Q: A proline lies within a helix at the binding site of the target, the PF03932 family protein CutC.

Its sequence is: MKLEVIAQQAEEAKQAEQFGADRLELVSAINEGGLTPSYGTIKQVLQTINIPVQVMIRPHSYHFHYRSADLAIIYEDIKNVISLGGNRIVFGALTEDNKIDRATLETVLKLHSDLDITFHRAFDEVTDLTEAYHTLRNYKQVKRILTAGGASDCLTGKVKLKQLVSLEKETNGPVIMPGSGLSSTNMREIHQAVGASHYHFGKSVRMKQSYAESFDPISFIRIREKVGE

The starting 82-residue minibinder is: MADFDDDFDDDDFDDDDDRRRGGRGRRVNRQKRLVYAIMAELAFPFYDIYKKTDDTALGREVMKVLREIYRALMEAVRRAAR

The two are predicted to dock like this:
Amino acid sequence: MKLEVIAQQAEEAKQAEQFGADRLELVSAINEGGLTPSYGTIKQVLQTINIPVQVMIRPHSYHFHYRSADLAIIYEDIKNVISLGGNRIVFGALTEDNKIDRATLETVLKLHSDLDITFHRAFDEVTDLTEAYHTLRNYKQVKRILTAGGASDCLTGKVKLKQLVSLEKETNGPVIMPGSGLSSTNMREIHQAVGASHYHFGKSVRMKQSYAESFDPISFIRIREKVGE
Amino acid sequence: MADFDDDFDDDDFDDDDDRRRGGRGRRVNRQKRLVYAIMAELAFPFYDIYKKTDDTALGREVMKVLREIYRALMEAVRRAAR
Repeated sequence: MKLEVIAQQAEEAKQAEQFGADRLELVSAINEGGLTPSYGTIKQVLQTINIPVQVMIRPHSYHFHYRSADLAIIYEDIKNVISLGGNRIVFGALTEDNKIDRATLETVLKLHSDLDITFHRAFDEVTDLTEAYHTLRNYKQVKRILTAGGASDCLTGKVKLKQLVSLEKETNGPVIMPGSGLSSTNMREIHQAVGASHYHFGKSVRMKQSYAESFDPISFIRIREKVGE
Repeated sequence: MADFDDDFDDDDFDDDDDRRRGGRGRRVNRQKRLVYAIMAELAFPFYDIYKKTDDTALGREVMKVLREIYRALMEAVRRAAR
């Protein structure tokens, strides 16, 4: 099982790496759900962290049907990650009718031939999750989909998450990575029901379950124990 | 993308054992809290040392050892509850 956690800067990213995280999602503005970090933050993290780091590319939190001004920022921010030697991003875009924005995704993929994309929880807002999965599986650079199964949290969405994991196995497509509401207390139930190979954790792996606090090494231990590692 | 769920329950404990046992369940919960206190006393000093040395490989190996210790202590709590 691969453990992804949210990091906000290099010091805590190093802590998560030392505690046994397999991948990081690097964000700023956590109270908005995670936005593109500053260039300086990205540079420092990519220079000091050896595990995979997925850099959030998200200019604002209002919606995912980006306009030309938003896209100009998105493309520049992706070029900044590339210029720093990175190729791993978190990204998602939708059309106004909540389908995968294929035109935008295809333009992003032209910026660098070897992007590694986690499609984020914009996936949970699509009108048809199965249709969206098949759309995304057409792009080899989309390695993972971060999803709560179209629900507010993974516990609520666990039936749909199981269906998506089965679809991943049947098609050998993007990896389904459950995220939202995961903790050491619910991981046994969720893993038994869903059986995903990757899981994404936010504040539940931190002291006092707060992004203002450092990571809790006991949470890392308990999560792996709950999934039989 | 951030997890906005702010769960205030003491979900860090396995509820199956304490809900089934009444008075034994209360003793098991206290014993589980002692295990977590022991693990905190073991884990945080090691983290402070590793933060200073920046030795990721050693830090990851120590976390594997701490996981083994945690497993053994939790099994001891379960055995003591029988």

How do they meet?

A: Structures and effects on binding here are all computed, not measured. Two binder helices cover that proline, target P217, and nearby F19 and I221, while the binder's N-terminal loop reaches toward target H120. Each trial alters the best design so far, the parent sequence.

Q: Can the L66→Q variant out-bind the starting design?

A: No, it is predicted to fall short and is dropped. L66, in binder helix 2, only grazes target I221, and the variant cannot be placed reliably. A polar amide may disturb the hydrophobic packing that supports this helix.

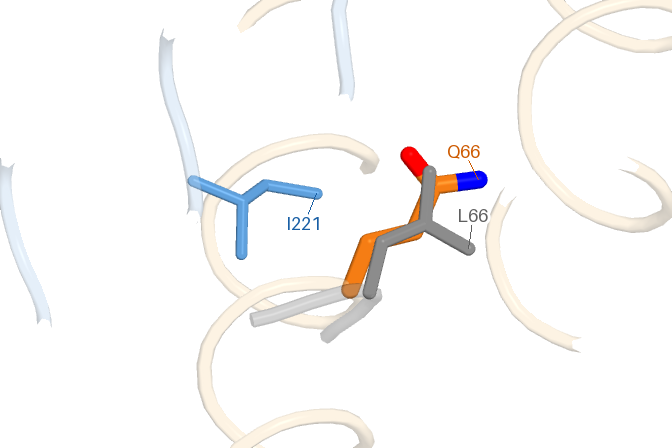
L66→Q beside target I221, with the old side chain gray, the new one orange and the target blue. Dashes in these pictures mark polar contacts in a single prediction; the text counts only contacts that most of the models share.

Q: How does G59→N affect the bound state?

A: The modelled bound state is stabilised, making this the parent sequence. Both glycine and asparagine at this helix 2 position just brush target Q18. Binder Y50, however, gains packing and a hydrogen bond with target Q15, so the benefit may be indirect.

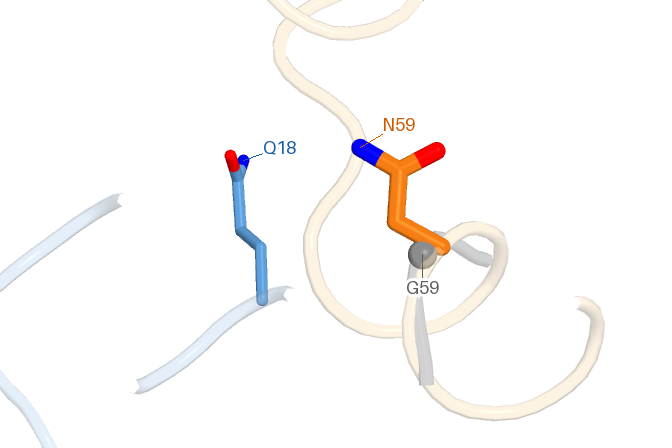
G59→N beside target Q18.

Q: Do D7→Q, D9→H and T56→E together improve affinity?

A: No, predicted affinity drops sharply, and none is kept. Binder loop residues D7 and D9 skim target Q209, while T56 in helix 2 rests against target E17 and Q18. A glutamate might repel E17, but the variant has no dependable placement, and no single mutation can be blamed.

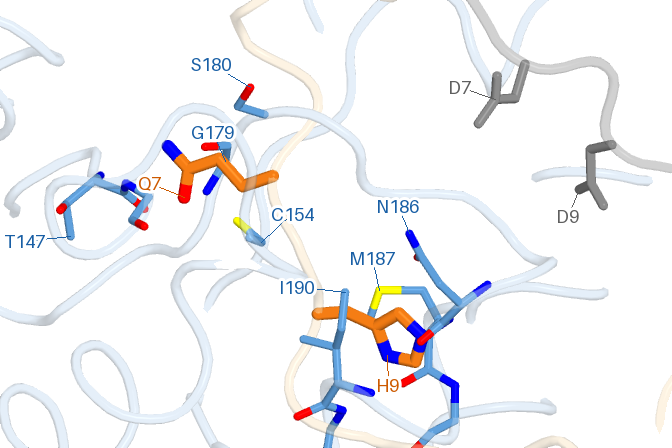
D7→Q and D9→H laid onto the earlier design's pose, with target residues including S180, N186 and R188.

Q: Were the binder to carry Y50→F, how would it fare?

A: It is predicted to be on par with the parent sequence, which stays. In helix 1, Y50 hydrogen-bonds to target Q15 and lies against Q15, Q18 and F19. Phenylalanine, lacking the hydroxyl, keeps only F19. New salt bridges, from binder K51 to target E11 and binder R67 to target E225, may compensate.

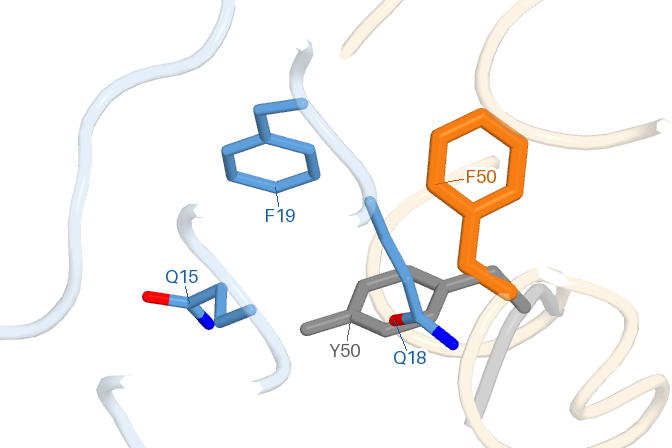
Y50→F with target Q15, Q18 and F19.

Q: Does F4→Q bring about stronger binding?

A: No, computed binding matches the parent sequence, so F4 remains. This loop position trades faint contacts around target R121 and S180 for equally faint ones around E32 and G33. The ring apparently provides little anchorage.

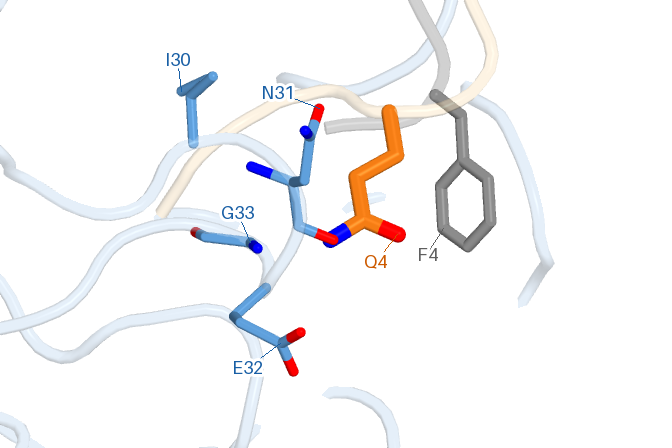
F4→Q near target I30, N31, E32 and G33, with the old binder laid onto the new pose.

Q: A colleague wonders about Y50→F, D54→N and E61→A together. Would that variant bind more poorly or more strongly?

A: Predicted binding is comparable, and the set is not kept. Position 50 again loses its hydrogen bond to target Q15. Loop residue 54 hardly reaches target K14 and Q18 in either form, and position 61 in helix 2 has no lasting target contact before or after.

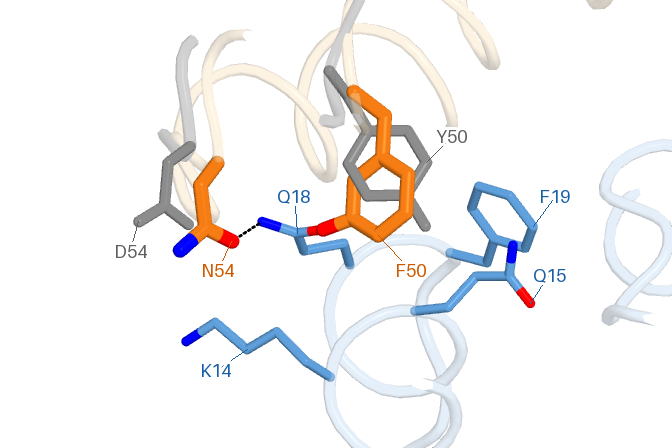
Y50→F and D54→N with target K14, Q15, Q18 and F19.

Q: Can the A40→R variant out-bind the parent sequence?

A: Yes, it is predicted to, and it takes over. In helix 1, alanine scarcely reaches target I218, whereas arginine lies along M207, D216 and P217 and forms a salt bridge with D216. Its long stem and positive tip seem to suit a hydrophobic patch bordered by an acid. The binder also shifts: its D14 pairs with target R222 and its D15 backbone hydrogen-bonds to target T185, while its Y50 leaves target Q15.

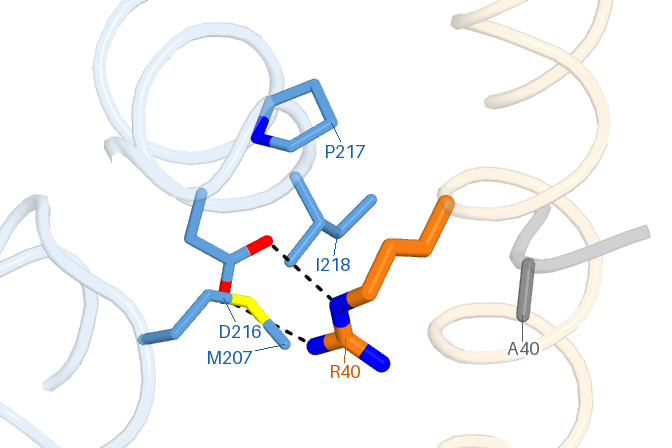
A40→R with target M207, D216, P217 and I218.

Q: What is the impact of F8→L on the bound state?

A: Its computed stability is essentially unaltered, and F8 stays. The ring of this loop residue rests on target G181, while leucine finds no regular partner, suggesting that this contact contributes little.

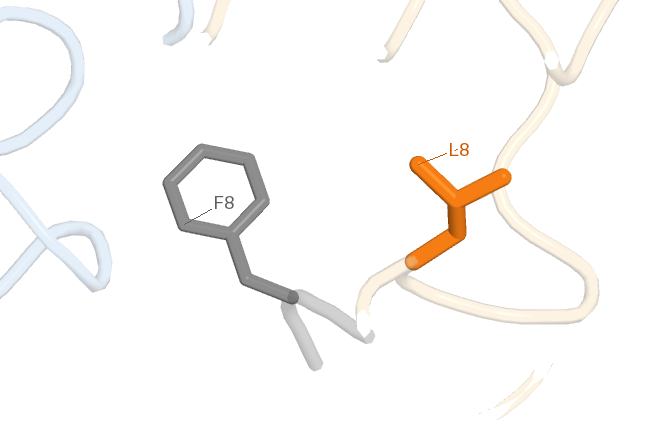
F8→L, with the old binder laid onto the new pose.

Q: Does D54→N alone improve affinity?

A: Yes, predicted affinity improves, and the mutation is carried forward. The loop aspartate forms a salt bridge with target K14 in this parent sequence, and neutral asparagine merely brushes that lysine, so the contacts do not explain the gain. The earlier tie involving D54→N has other mutations alongside it and lacks binder R40, so context may matter.

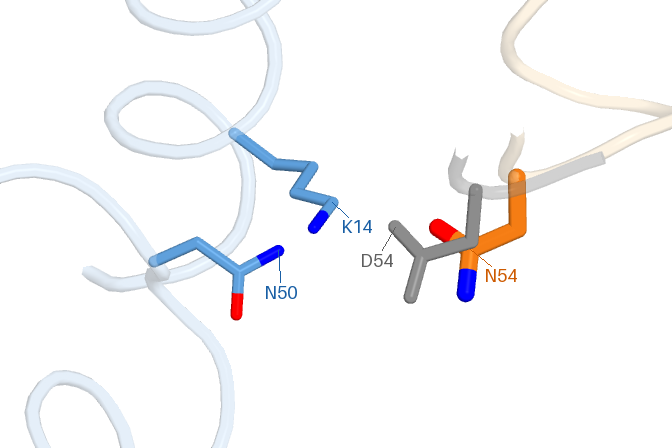
D54→N with target K14 and N50.

Q: How would a binder carrying R67→Y fare?

A: Worse than the parent sequence, by prediction, so R67 stays. From helix 2, arginine forms salt bridges with target E225 and E229. Tyrosine packs against target I221 and E225 but offers no charge, which plausibly accounts for the loss. Binder R78 gains a salt bridge to target E225, but binder D16 loses one to target R222.

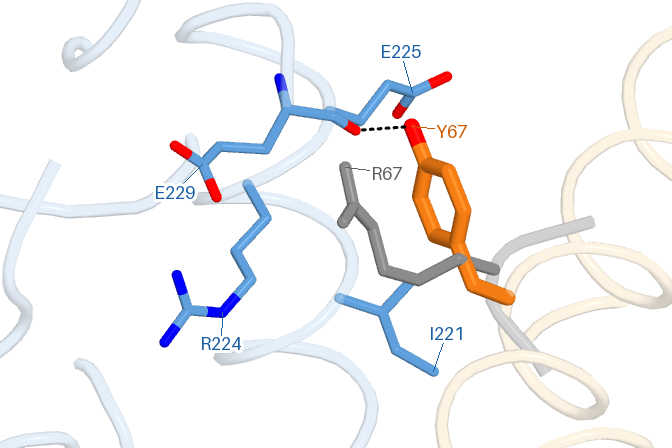
R67→Y with target I221, R224, E225 and E229.

Q: Does A2→D produce stronger binding?

A: No, modelled binding is about the same, and the parent sequence stands. In the N-terminal loop, alanine sits against target I30 and shares a backbone hydrogen bond with G33. Aspartate only skims both, so these contacts appear dispensable.

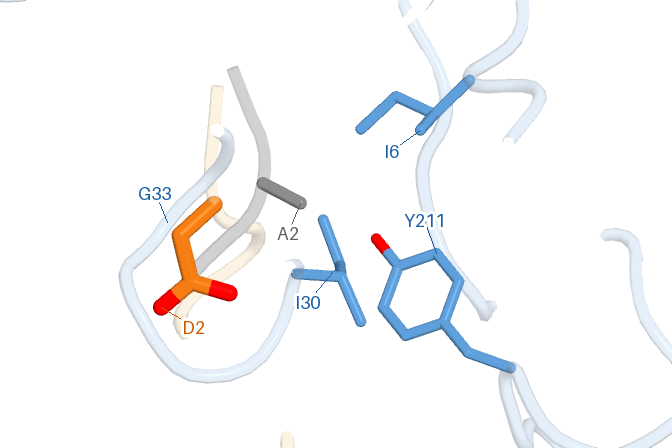
A2→D with target I6, I30, G33 and Y211.

Q: My colleague also asks about A2→D, Y47→M and Y50→L combined. Is binding poorer, stronger or comparable?

A: It is predicted to be stronger, and all three enter the parent sequence. Here binder D2 retains alanine's contacts and adds a hydrogen bond to target Y211. In helix 1, M47 gives up tyrosine's contact with target Q15 but keeps Q18 and F19, and its backbone hydrogen-bonds to Q18. L50 loses tyrosine's hold on target K14 and E17, just grazing Q18. Slimmer side chains may settle more easily here, though the credit cannot be divided.

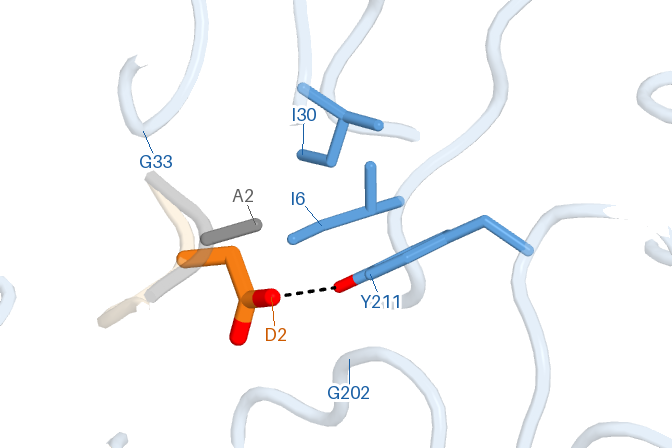
A2→D with target I30, G33, G202 and Y211.

Q: Can the M39→G variant out-bind that design?

A: No, it falls short in the prediction and is set aside. M39 in helix 1 packs against target I218, which glycine hardly reaches, and binder D14, D15 and D16 each lose a contact. Glycine probably costs both hydrophobic coverage and helix stability.

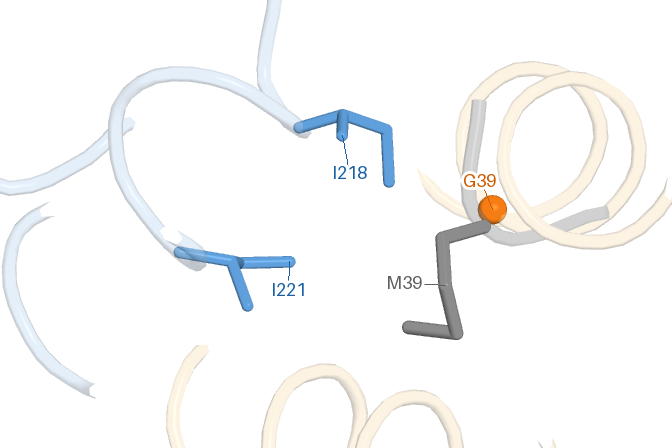
M39→G with target I218 and I221.

Q: How would you characterise the effect of Y36→Q on the bound state?

A: The modelled bound state is destabilised, so Y36 remains. This helix 1 tyrosine lies against target I218 and R222 and hydrogen-bonds to R222, while glutamine keeps only I218. The binder shifts, and its D14 loses salt bridges to target R222 and K226. The ring may help position R222 for the binder's acidic loop.

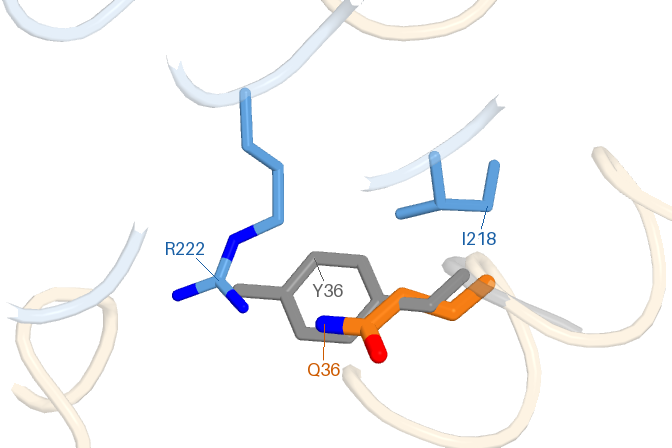
Y36→Q with target I218 and R222.

Q: Do Q31→L, F46→L and N59→H together improve affinity?

A: Yes, expected affinity improves, and the set is kept. Positions 31 and 46 in helix 1 make no sustained target contact in either form. H59 still rests against target Q18, without asparagine's hydrogen bonds. Elsewhere, binder D6 meets target K203, binder F44 meets target M207, and binder N54 hydrogen-bonds to target N50. Subtle repacking may be responsible, but no mutation is tested alone.

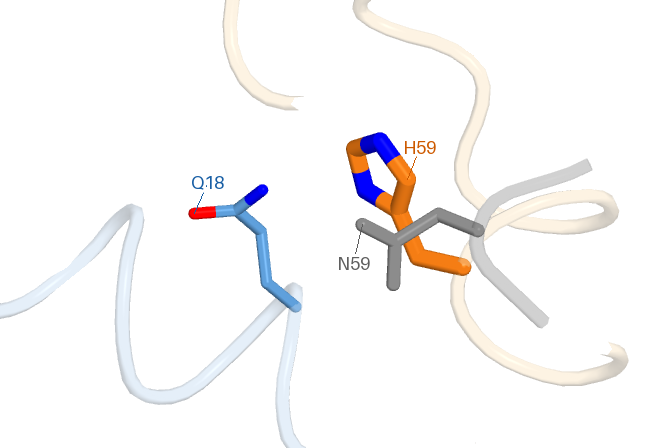
N59→H beside target Q18.

Q: Were the binder to carry A43→V, how would it compare?

A: It is predicted to fare far worse, so A43 stays. This helix 1 alanine sits against target P217. Valine touches target F19 as well, but the binder shifts, its M1 loses contacts with target E25 and H120, and its R67 comes near the like-charged target R224. The space seems too tight for a branched side chain.

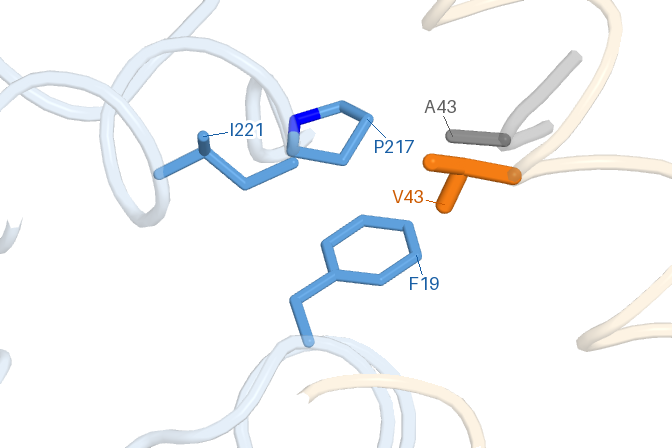
A43→V with target F19, P217 and I221.

Q: Which design is best overall?

A: The one carrying A2→D, Q31→L, A40→R, F46→L, Y47→M, Y50→L, D54→N and G59→H. It is predicted to bind far better than the start, with a confidently modelled interface.

Its sequence is: MDDFDDDFDDDDFDDDDDRRRGGRGRRVNRLKRLVYAIMRELAFPLMDILKKTNDTALHREVMKVLREIYRALMEAVRRAAR

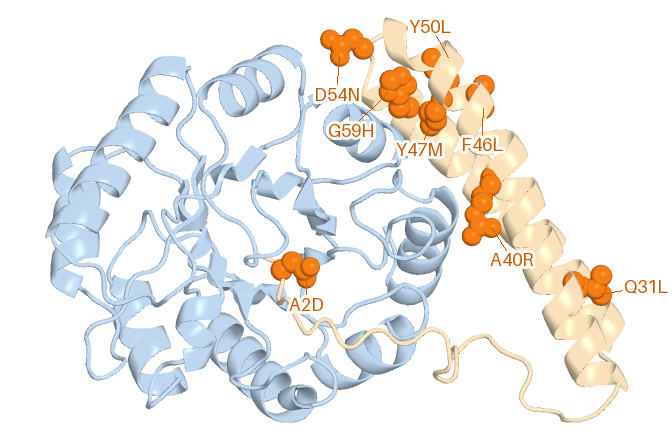
The final complex, target pale blue and binder pale orange, with side chains that differ from the start as orange spheres.

Q: What does this target want from a binder?

A: The predictions favor two helices covering target F19, M207, P217, I218 and I221, with hydrophobic binder residues M39, F44, M47, M63 and Y70, and a small alanine at 43. Around that patch they favor complementary polar groups: binder R40 for target D216, binder R67 and R71 for target E229 and E225, and binder Y36 for target R222. The binder's acidic D14 to D16 meet target R188, R222 and K226, and its M1 tucks against target H120, though no trial mutates these.

The predictions tolerate substitutions at binder positions 2, 4, 8 and 50, and prefer asparagine at 54 in the later design. They argue against valine at 43, glycine at 39, glutamine at 36 or 66, tyrosine at 67, and the combination of D7→Q, D9→H and T56→E.